Redesigning a minibinder against the ribosome maturation factor RimM

An exposed tryptophan sits at the heart of this site on RimM, a ribosome maturation factor from an unclassified gammaproteobacterium. Every structure and ranking described here is a computer prediction, not a measurement.

Target sequence: MGRSATGEPSAPAGSGGRAVTLGRIAGPFGVRGWVKVKSYTDPREGILRYRAWHVDVPRAGSRILEPLEGRLHGEFVVARLAGVEDRDAASSLAHCEITVPRADLPPPGEGRYYWTDLEGLEVVTTDGHLLGRLDHFVDTPANPVMVVVGERERWLPMVPRHLRQVDLERGRIVVDWDPEF

Starting binder sequence: RERERERERMMRKFIERMFELMKEEREEEDEEEVRAEVEGMREALMEYMRTGRRKKGLKAVDIQ

In silico complex, binder last:
Amino acid sequence: MGRSATGEPSAPAGSGGRAVTLGRIAGPFGVRGWVKVKSYTDPREGILRYRAWHVDVPRAGSRILEPLEGRLHGEFVVARLAGVEDRDAASSLAHCEITVPRADLPPPGEGRYYWTDLEGLEVVTTDGHLLGRLDHFVDTPANPVMVVVGERERWLPMVPRHLRQVDLERGRIVVDWDPEF
Amino acid sequence: RERERERERMMRKFIERMFELMKEEREEEDEEEVRAEVEGMREALMEYMRTGRRKKGLKAVDIQ
């Protein structure tokens, strides 16, 4: 007990307590408390289906905001939030990230995985060679890119036939990839 | 710098590999379309390298 490598218990056993970022409040929209939101969901207005937006407001602390209505507006989603009734109140929320607990996400569907569920997993080749851990994705117009960090940084394309298996129980992603690349 | 040069080398290798992979799927004389798609990837990766910005999104991927 007390080894520095094991002084930290495993990740908290919290049931989906990990926060997932859905968007960010860009600023006020109008004078009656609406906000502009840069949504990261697809489709963008899907962020409105989450009824409890978690934000950390500078100097005011954590809040949960409830969208009452909203719509697309250019590249933004504009939303009316319960209890945010004038421009000053809306302005106080500017630049806040909007998060929800992972447990609030809908099931991704059979054979589908959220990127956020894949981040942190070990990435191994079909021959058993460990490439590293999936650190994050880079989105592109064509295929997303996995940034895998092991002894060196590797970029692996998300080409479906090369992504062979996801084993969430063992924390591994199996890829058909040349480890020398 | 040194890190920047290494990432540029990695970019070139990656882009060449992507061109090869995408041509295999689209062998039907779609080379110009493949080239355009790969160029889009290159531009996105260059922007990523320049800013370090990770695109946040609620995306999912299909696994066979």

That tryptophan is the target's W155. In the starting design, the binder's two helices crowd around it: M10, M11 and F14 from helix 1, and L45, Y48 and M49 from helix 2. After helix 2, the binder's tail (K59, V61 and I63) pairs backbone to backbone with the target's W115, Y113 and G111. Charged pairs frame the contact, among them the binder's R7 with the target's E153, E24 and E25 with R161, R54 with D135, and K59 with D139. Each variant below changes one or two binder residues in the best design so far, called the working design.

1. What happens when two charged residues of helix 1 are replaced together, through the substitutions R17S and E25P? The variant ranks worse, so the working design stays as it is. S17 still touches the target's F181, as R17 did. P25 still rests against R161 but, being uncharged, gives up the salt bridge that E25 made. That lost charge pairing may be part of the cost, though the two substitutions are not separated.

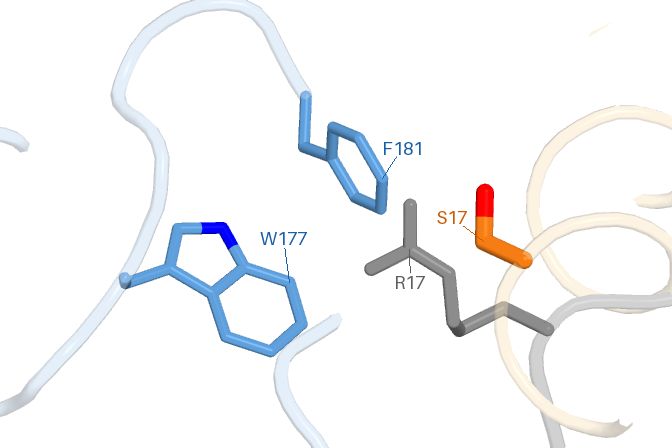
Close-up of R17S, with the old side chain in gray, the new one in orange and the target's W177 and F181 in blue. The close-ups each come from a single predicted structure, whose polar contacts are dashed; the text follows the consensus of the predictions, so the two can differ.

2. Does it matter if helix 1 carries M22L while the tail carries I63Y? The variant ranks about the same, and neither substitution is kept. M22 only grazes the target's A142 and N143, and L22 does no more than graze N143. Y63 keeps the backbone pairing with G111 and the contacts with Y113 and L163, but loses V166. With so little changed at the interface, a level result is unsurprising.

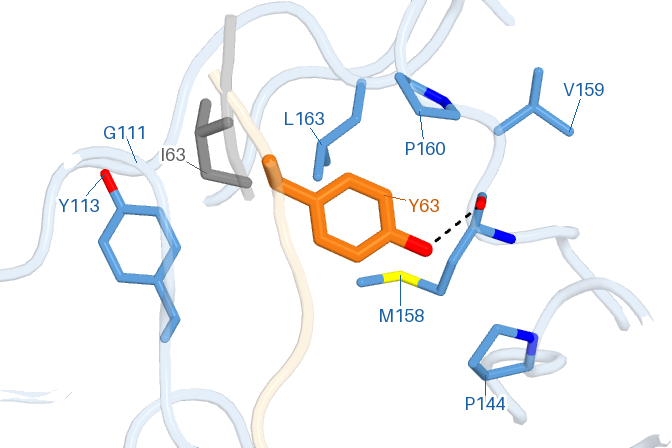
Close-up of I63Y, with target residues including G111, Y113, M158 and L163.

3. How does the design respond to E25L on helix 1 combined with L45V on helix 2? It ranks far worse, and the working design is unchanged. Before, E25 pairs with the target's R161, and L45 fills a greasy patch made by V138, V145 and W155. Afterwards the model can no longer place the binder with confidence, so no new contacts can be read. Lost charge at 25 and lost bulk at 45 are both plausible causes.

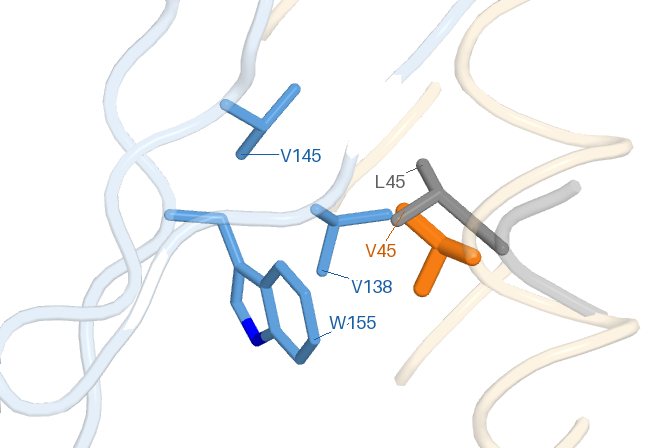
Close-up of L45V, with the target's V138, V145 and W155.

4. Suppose the acid on helix 1 is shortened by E25D and the tail gains a large ring by I63W: is the pair expected to help? Not noticeably; it ranks about the same and is set aside. D25 keeps the salt bridge with the target's R161. W63 keeps the contacts of I63 and adds M158, Q165, I173 and a hydrogen bond to the backbone of L163. Elsewhere, R7 loses its salt bridge with E153, which may offset some of the gain.

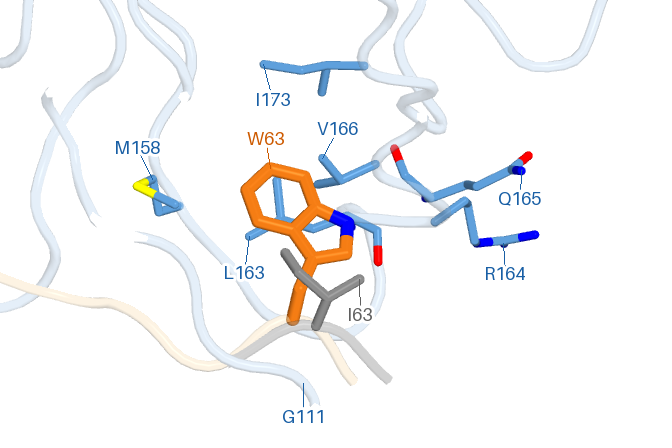
Close-up of I63W, with target residues including G111, L163, V166 and I173.

5. What do M22W on helix 1 and K59L in the loop before the strand do together? The ranking barely moves, and the working design stands. W22 reaches the target's P157 and R161 and hydrogen-bonds to H162, where M22 did almost nothing. L59 keeps the backbone pairing and contact with W115 but, lacking a charge, drops the salt bridge with D139. M41 also loses A142 and N143. Gains and losses may simply cancel.

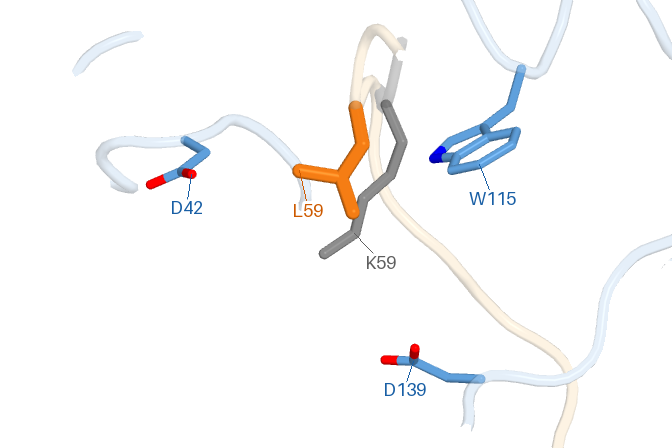
Close-up of K59L, with the target's D42, W115 and D139.

6. Can larger, greasier side chains serve at two helix positions, with E24F on helix 1 and A44M on helix 2? This variant ranks worse and is not carried forward. E24 pairs with the target's R161, whereas F24 finds no steady partner. M44 keeps the contact of A44 with T140 and adds P141, while neighboring L45 picks up T140 but loses V145. The missing negative charge opposite R161 may contribute, but the substitutions were made together.

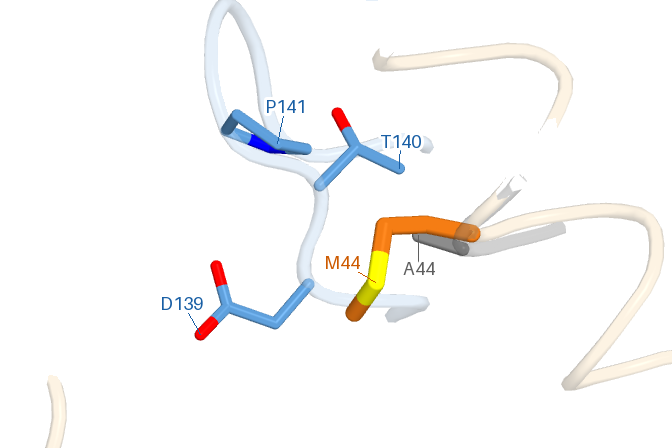
Close-up of A44M, with the target's D139, T140 and P141.

7. And if M22, on helix 1, becomes tyrosine in the single substitution M22Y? The variant ranks better and becomes the new working design. M22 merely brushed the target's A142 and N143. Y22 lies firmly against both and hydrogen-bonds to N143, including its backbone. Because nothing else is changed, the predicted gain belongs to this substitution. A side chain that is both aromatic and able to hydrogen-bond probably suits this mixed surface.

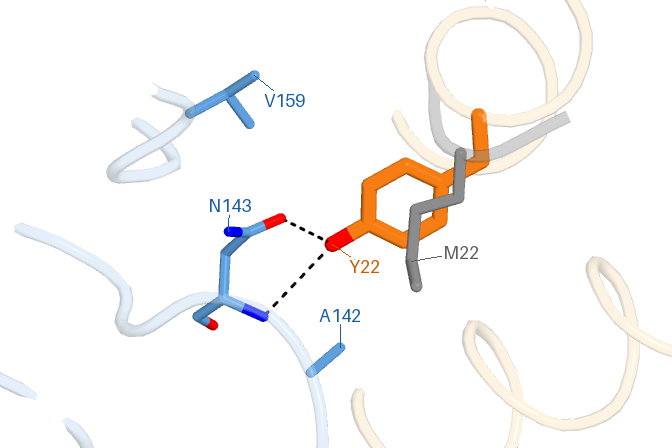
Close-up of M22Y, with the target's A142, N143 and V159.

8. With Y22 in place, what follows from R7L near the start of helix 1 and K59H in the loop? The pair is expected to hurt: it ranks worse, and Y22 alone remains the working design's change. L7 gives up the salt bridge with the target's E153 and only skims W155. H59 keeps its backbone pairing and contact with W115 but no longer bridges to D139. Losing two charge pairs at once is a reasonable explanation, though not a proven one.

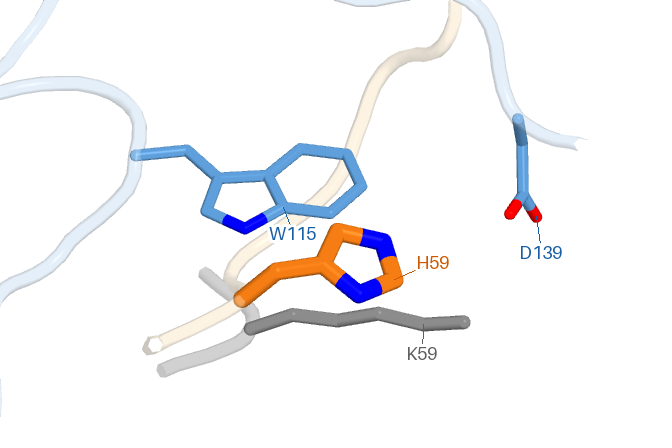
Close-up of K59H, with the target's W115 and D139.

9. Are two more tyrosines useful, M41Y on helix 2 and V61Y in the strand? The variant ranks worse, and the working design holds. Locally the contacts grow: Y41 adds the target's A142, V145 and P157 and a hydrogen bond to N143, while Y61 also hydrogen-bonds to N143 and to the backbone of M158. But Y61 leaves W115, and on helix 1 K13 loses F181 and F14 loses L156. The added bulk may disturb that packing.

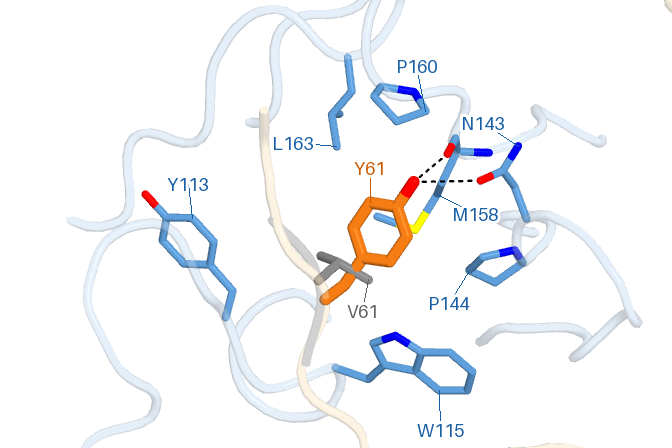
Close-up of V61Y, with target residues including Y113, W115, N143 and M158.

10. How much does the shape of two greasy tail residues matter, tested by L58V and I63L? Very little, it seems: the variant ranks about the same and is not adopted. V58 keeps the target's L22 and T41, gains V20, and loses L105 and Y114. L63 keeps the backbone pairing with G111 and the contacts with Y113 and L163, but loses Q165 and V166. Both new side chains stay greasy, which may be why the change is tolerated.

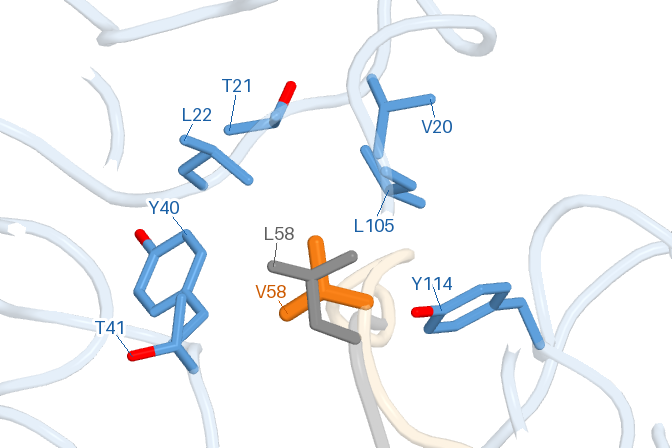
Close-up of L58V, with target residues including V20, L22, L105 and Y114.

11. What becomes of the design with L45Y on helix 2 and D62S in the strand? It ranks far worse, and the working design is untouched. L45 had nestled against the target's V138, V145 and W155, and D62 had bridged to R112. Now the binder has no reliably predicted position, so its new contacts are unknown. Tyrosine may be too large or too polar for the space L45 fills, but D62S is not excluded as a cause.

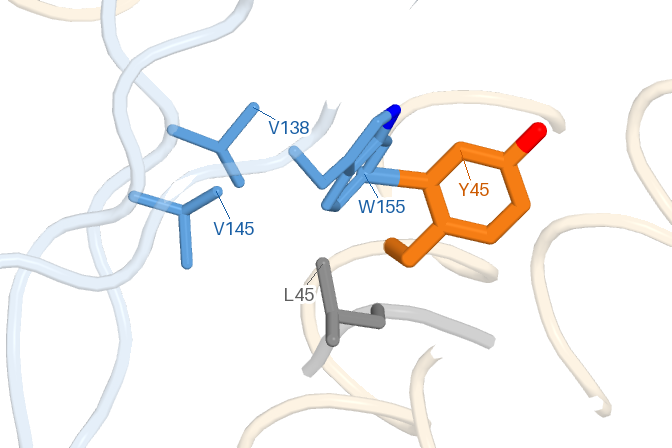
Close-up of L45Y, with the target's V138, V145 and W155.

12. Taken alone, is I63L at the tail any different from the original isoleucine? The variant ranks about the same, so isoleucine stays. L63 preserves the backbone pairing with the target's G111 and the contacts with Y113, L163 and V166; only Q165 is lost. The two side chains are equally greasy and the same size, which fits the level result.

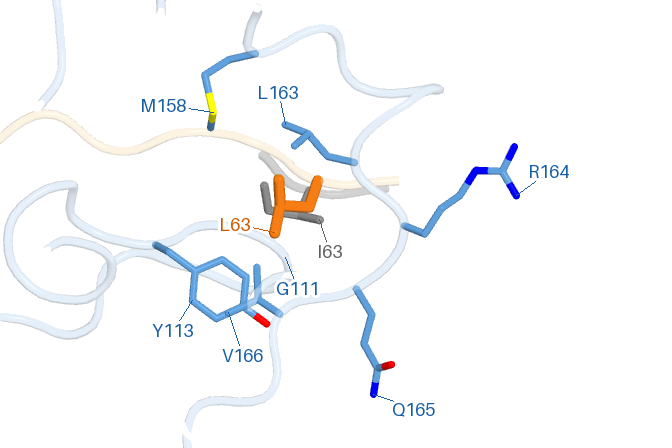
Close-up of I63L, with target residues including G111, Y113, L163 and V166.

13. What if F14 on helix 1 turns polar through F14Q, while the loop takes L58M? The variant ranks far worse and is dropped. F14 covers the target's V145, W155, L156 and P157; Q14 keeps only W155 and adds R154. M58 retains every contact of L58 and gains Y50. Nearby, M10 also loses W155. The contacts point toward F14Q, a polar group in greasy surroundings, as the likelier problem, though the pair is not split.

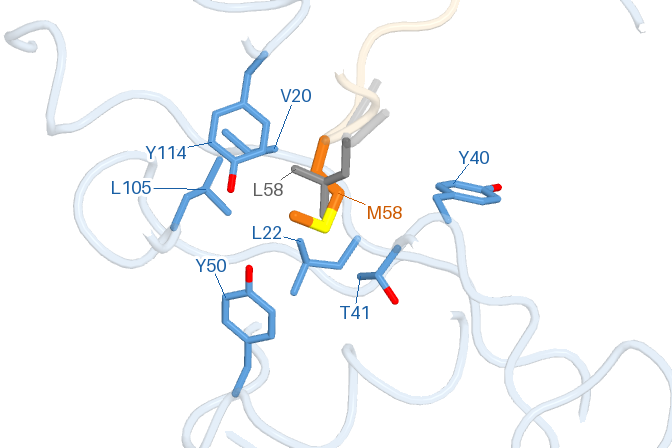
Close-up of L58M, with target residues including L22, Y50, L105 and Y114.

14. Is the strand's acid needed, if D62G removes its side chain altogether? Apparently not: the variant ranks about the same, and D62 is simply retained. D62 forms a salt bridge with the target's R112, and G62 makes no lasting contact. This charge pair therefore seems to add little to the prediction. The result also makes the loss of D62 a less likely cause of the collapse seen with L45Y and D62S.

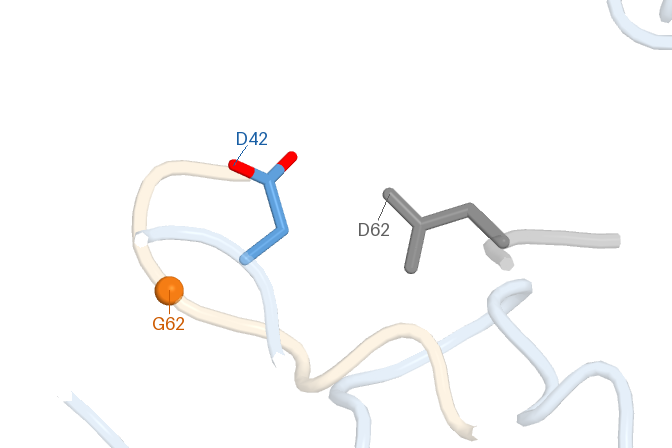
Close-up of D62G, with the old binder laid onto the new pose and the target's D42.

15. What do two smaller side chains do, F14L on helix 1 and V61S in the strand? Together they rank better, and both enter the working design beside Y22. L14 keeps the target's V145, W155 and P157, releasing only L156. S61 keeps the backbone pairing with Y113 and the contact with M158, and trades its packing on W115 for a hydrogen bond, something valine's side chain cannot offer. Which substitution matters more is unresolved.

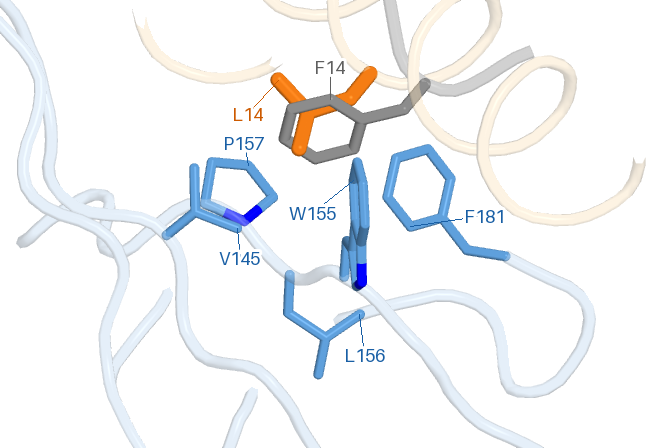
Close-up of F14L, with target residues including V145, W155, L156 and P157.

16. Next come R17L on helix 1 and G57V in the loop: do greasier side chains help here? The variant ranks better, and both are carried forward. L17 touches the target's W177 and F181, just as R17 did, but without a charge. V57 lies against W115, where G57 merely grazed Y40. The gain comes even though E24 loses its salt bridge with R161 and L14 loses W155. Greasy side chains beside aromatic rings are a plausible reason, with credit shared.

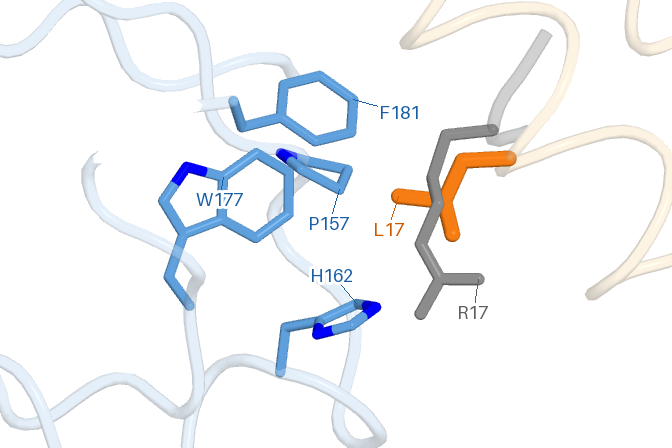
Close-up of R17L, with the target's P157, H162, W177 and F181.

17. Would lysine serve at two more places, through M10K on helix 1 and R54K in the loop? The variant ranks about the same, and neither substitution is taken up. K10 gains a salt bridge with the target's E153 and a hydrogen bond to its backbone, keeps W155 and loses R154. K54 matches R54, holding the salt bridge with D135 and the contact with H136. The new charge pair brings no visible advantage, and the contacts do not show why.

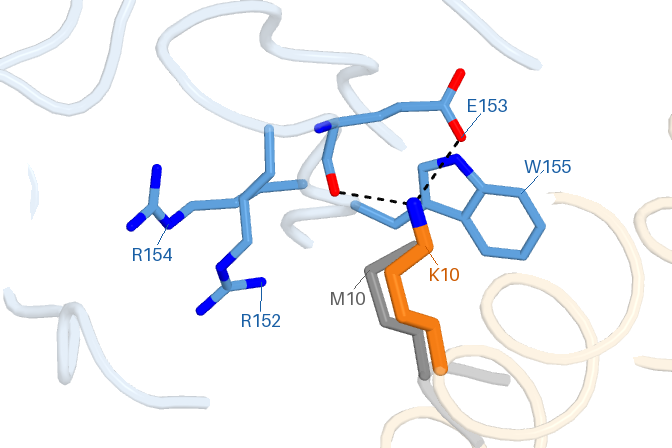
Close-up of M10K, with the target's R152, E153, R154 and W155.

The best design overall is therefore the one carrying M22Y, F14L, V61S, R17L and G57V. It ranks far better than the starting design, and its interface is predicted with confidence.

Final binder sequence: RERERERERMMRKLIELMFELYKEEREEEDEEEVRAEVEGMREALMEYMRTGRRKKVLKASDIQ

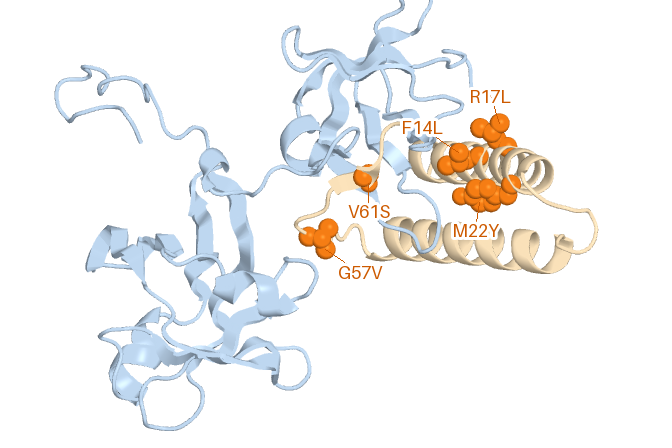
The whole final complex, with the target in pale blue, the binder in pale orange and the side chains that differ from the start as orange spheres.

What does this target want from a binder? Around W155, the predictions favor a greasy core. Leucine at 45 sits against V138, V145 and W155, and both variants that alter it lose their predicted placement, though each carries a second substitution. Position 14 appears to want a greasy side chain: leucine appears in a better design, while glutamine appears in a far worse one. At 17, leucine beside W177 and F181 is favored, with the caveat that it arrived together with V57, which rests on W115.

The clearest single lesson is tyrosine at 22, which meets A142 and hydrogen-bonds to N143; leucine and tryptophan there, each tested with a partner, bring no gain. Along the strand, the backbone pairing with G111, Y113 and W115 persists in the final design. Serine at 61 is favored in combination, whereas tyrosine there came with a worse result. Position 63 tolerates several greasy or aromatic side chains, and 58 seems similarly forgiving among greasy ones.

Charge calls for more caution. A basic residue at 54 suits D135, and keeping R7 opposite E153 and K59 opposite D139 looks prudent, since losing both pairs together accompanies a worse rank. Yet D62 can go without visible cost, and the final design does well without the salt bridges from E24 and E25 to R161. The predictions advise against polar groups in the greasy core, against proline at 25, and against counting contacts as proof of improvement: several variants gain contacts and rank no better.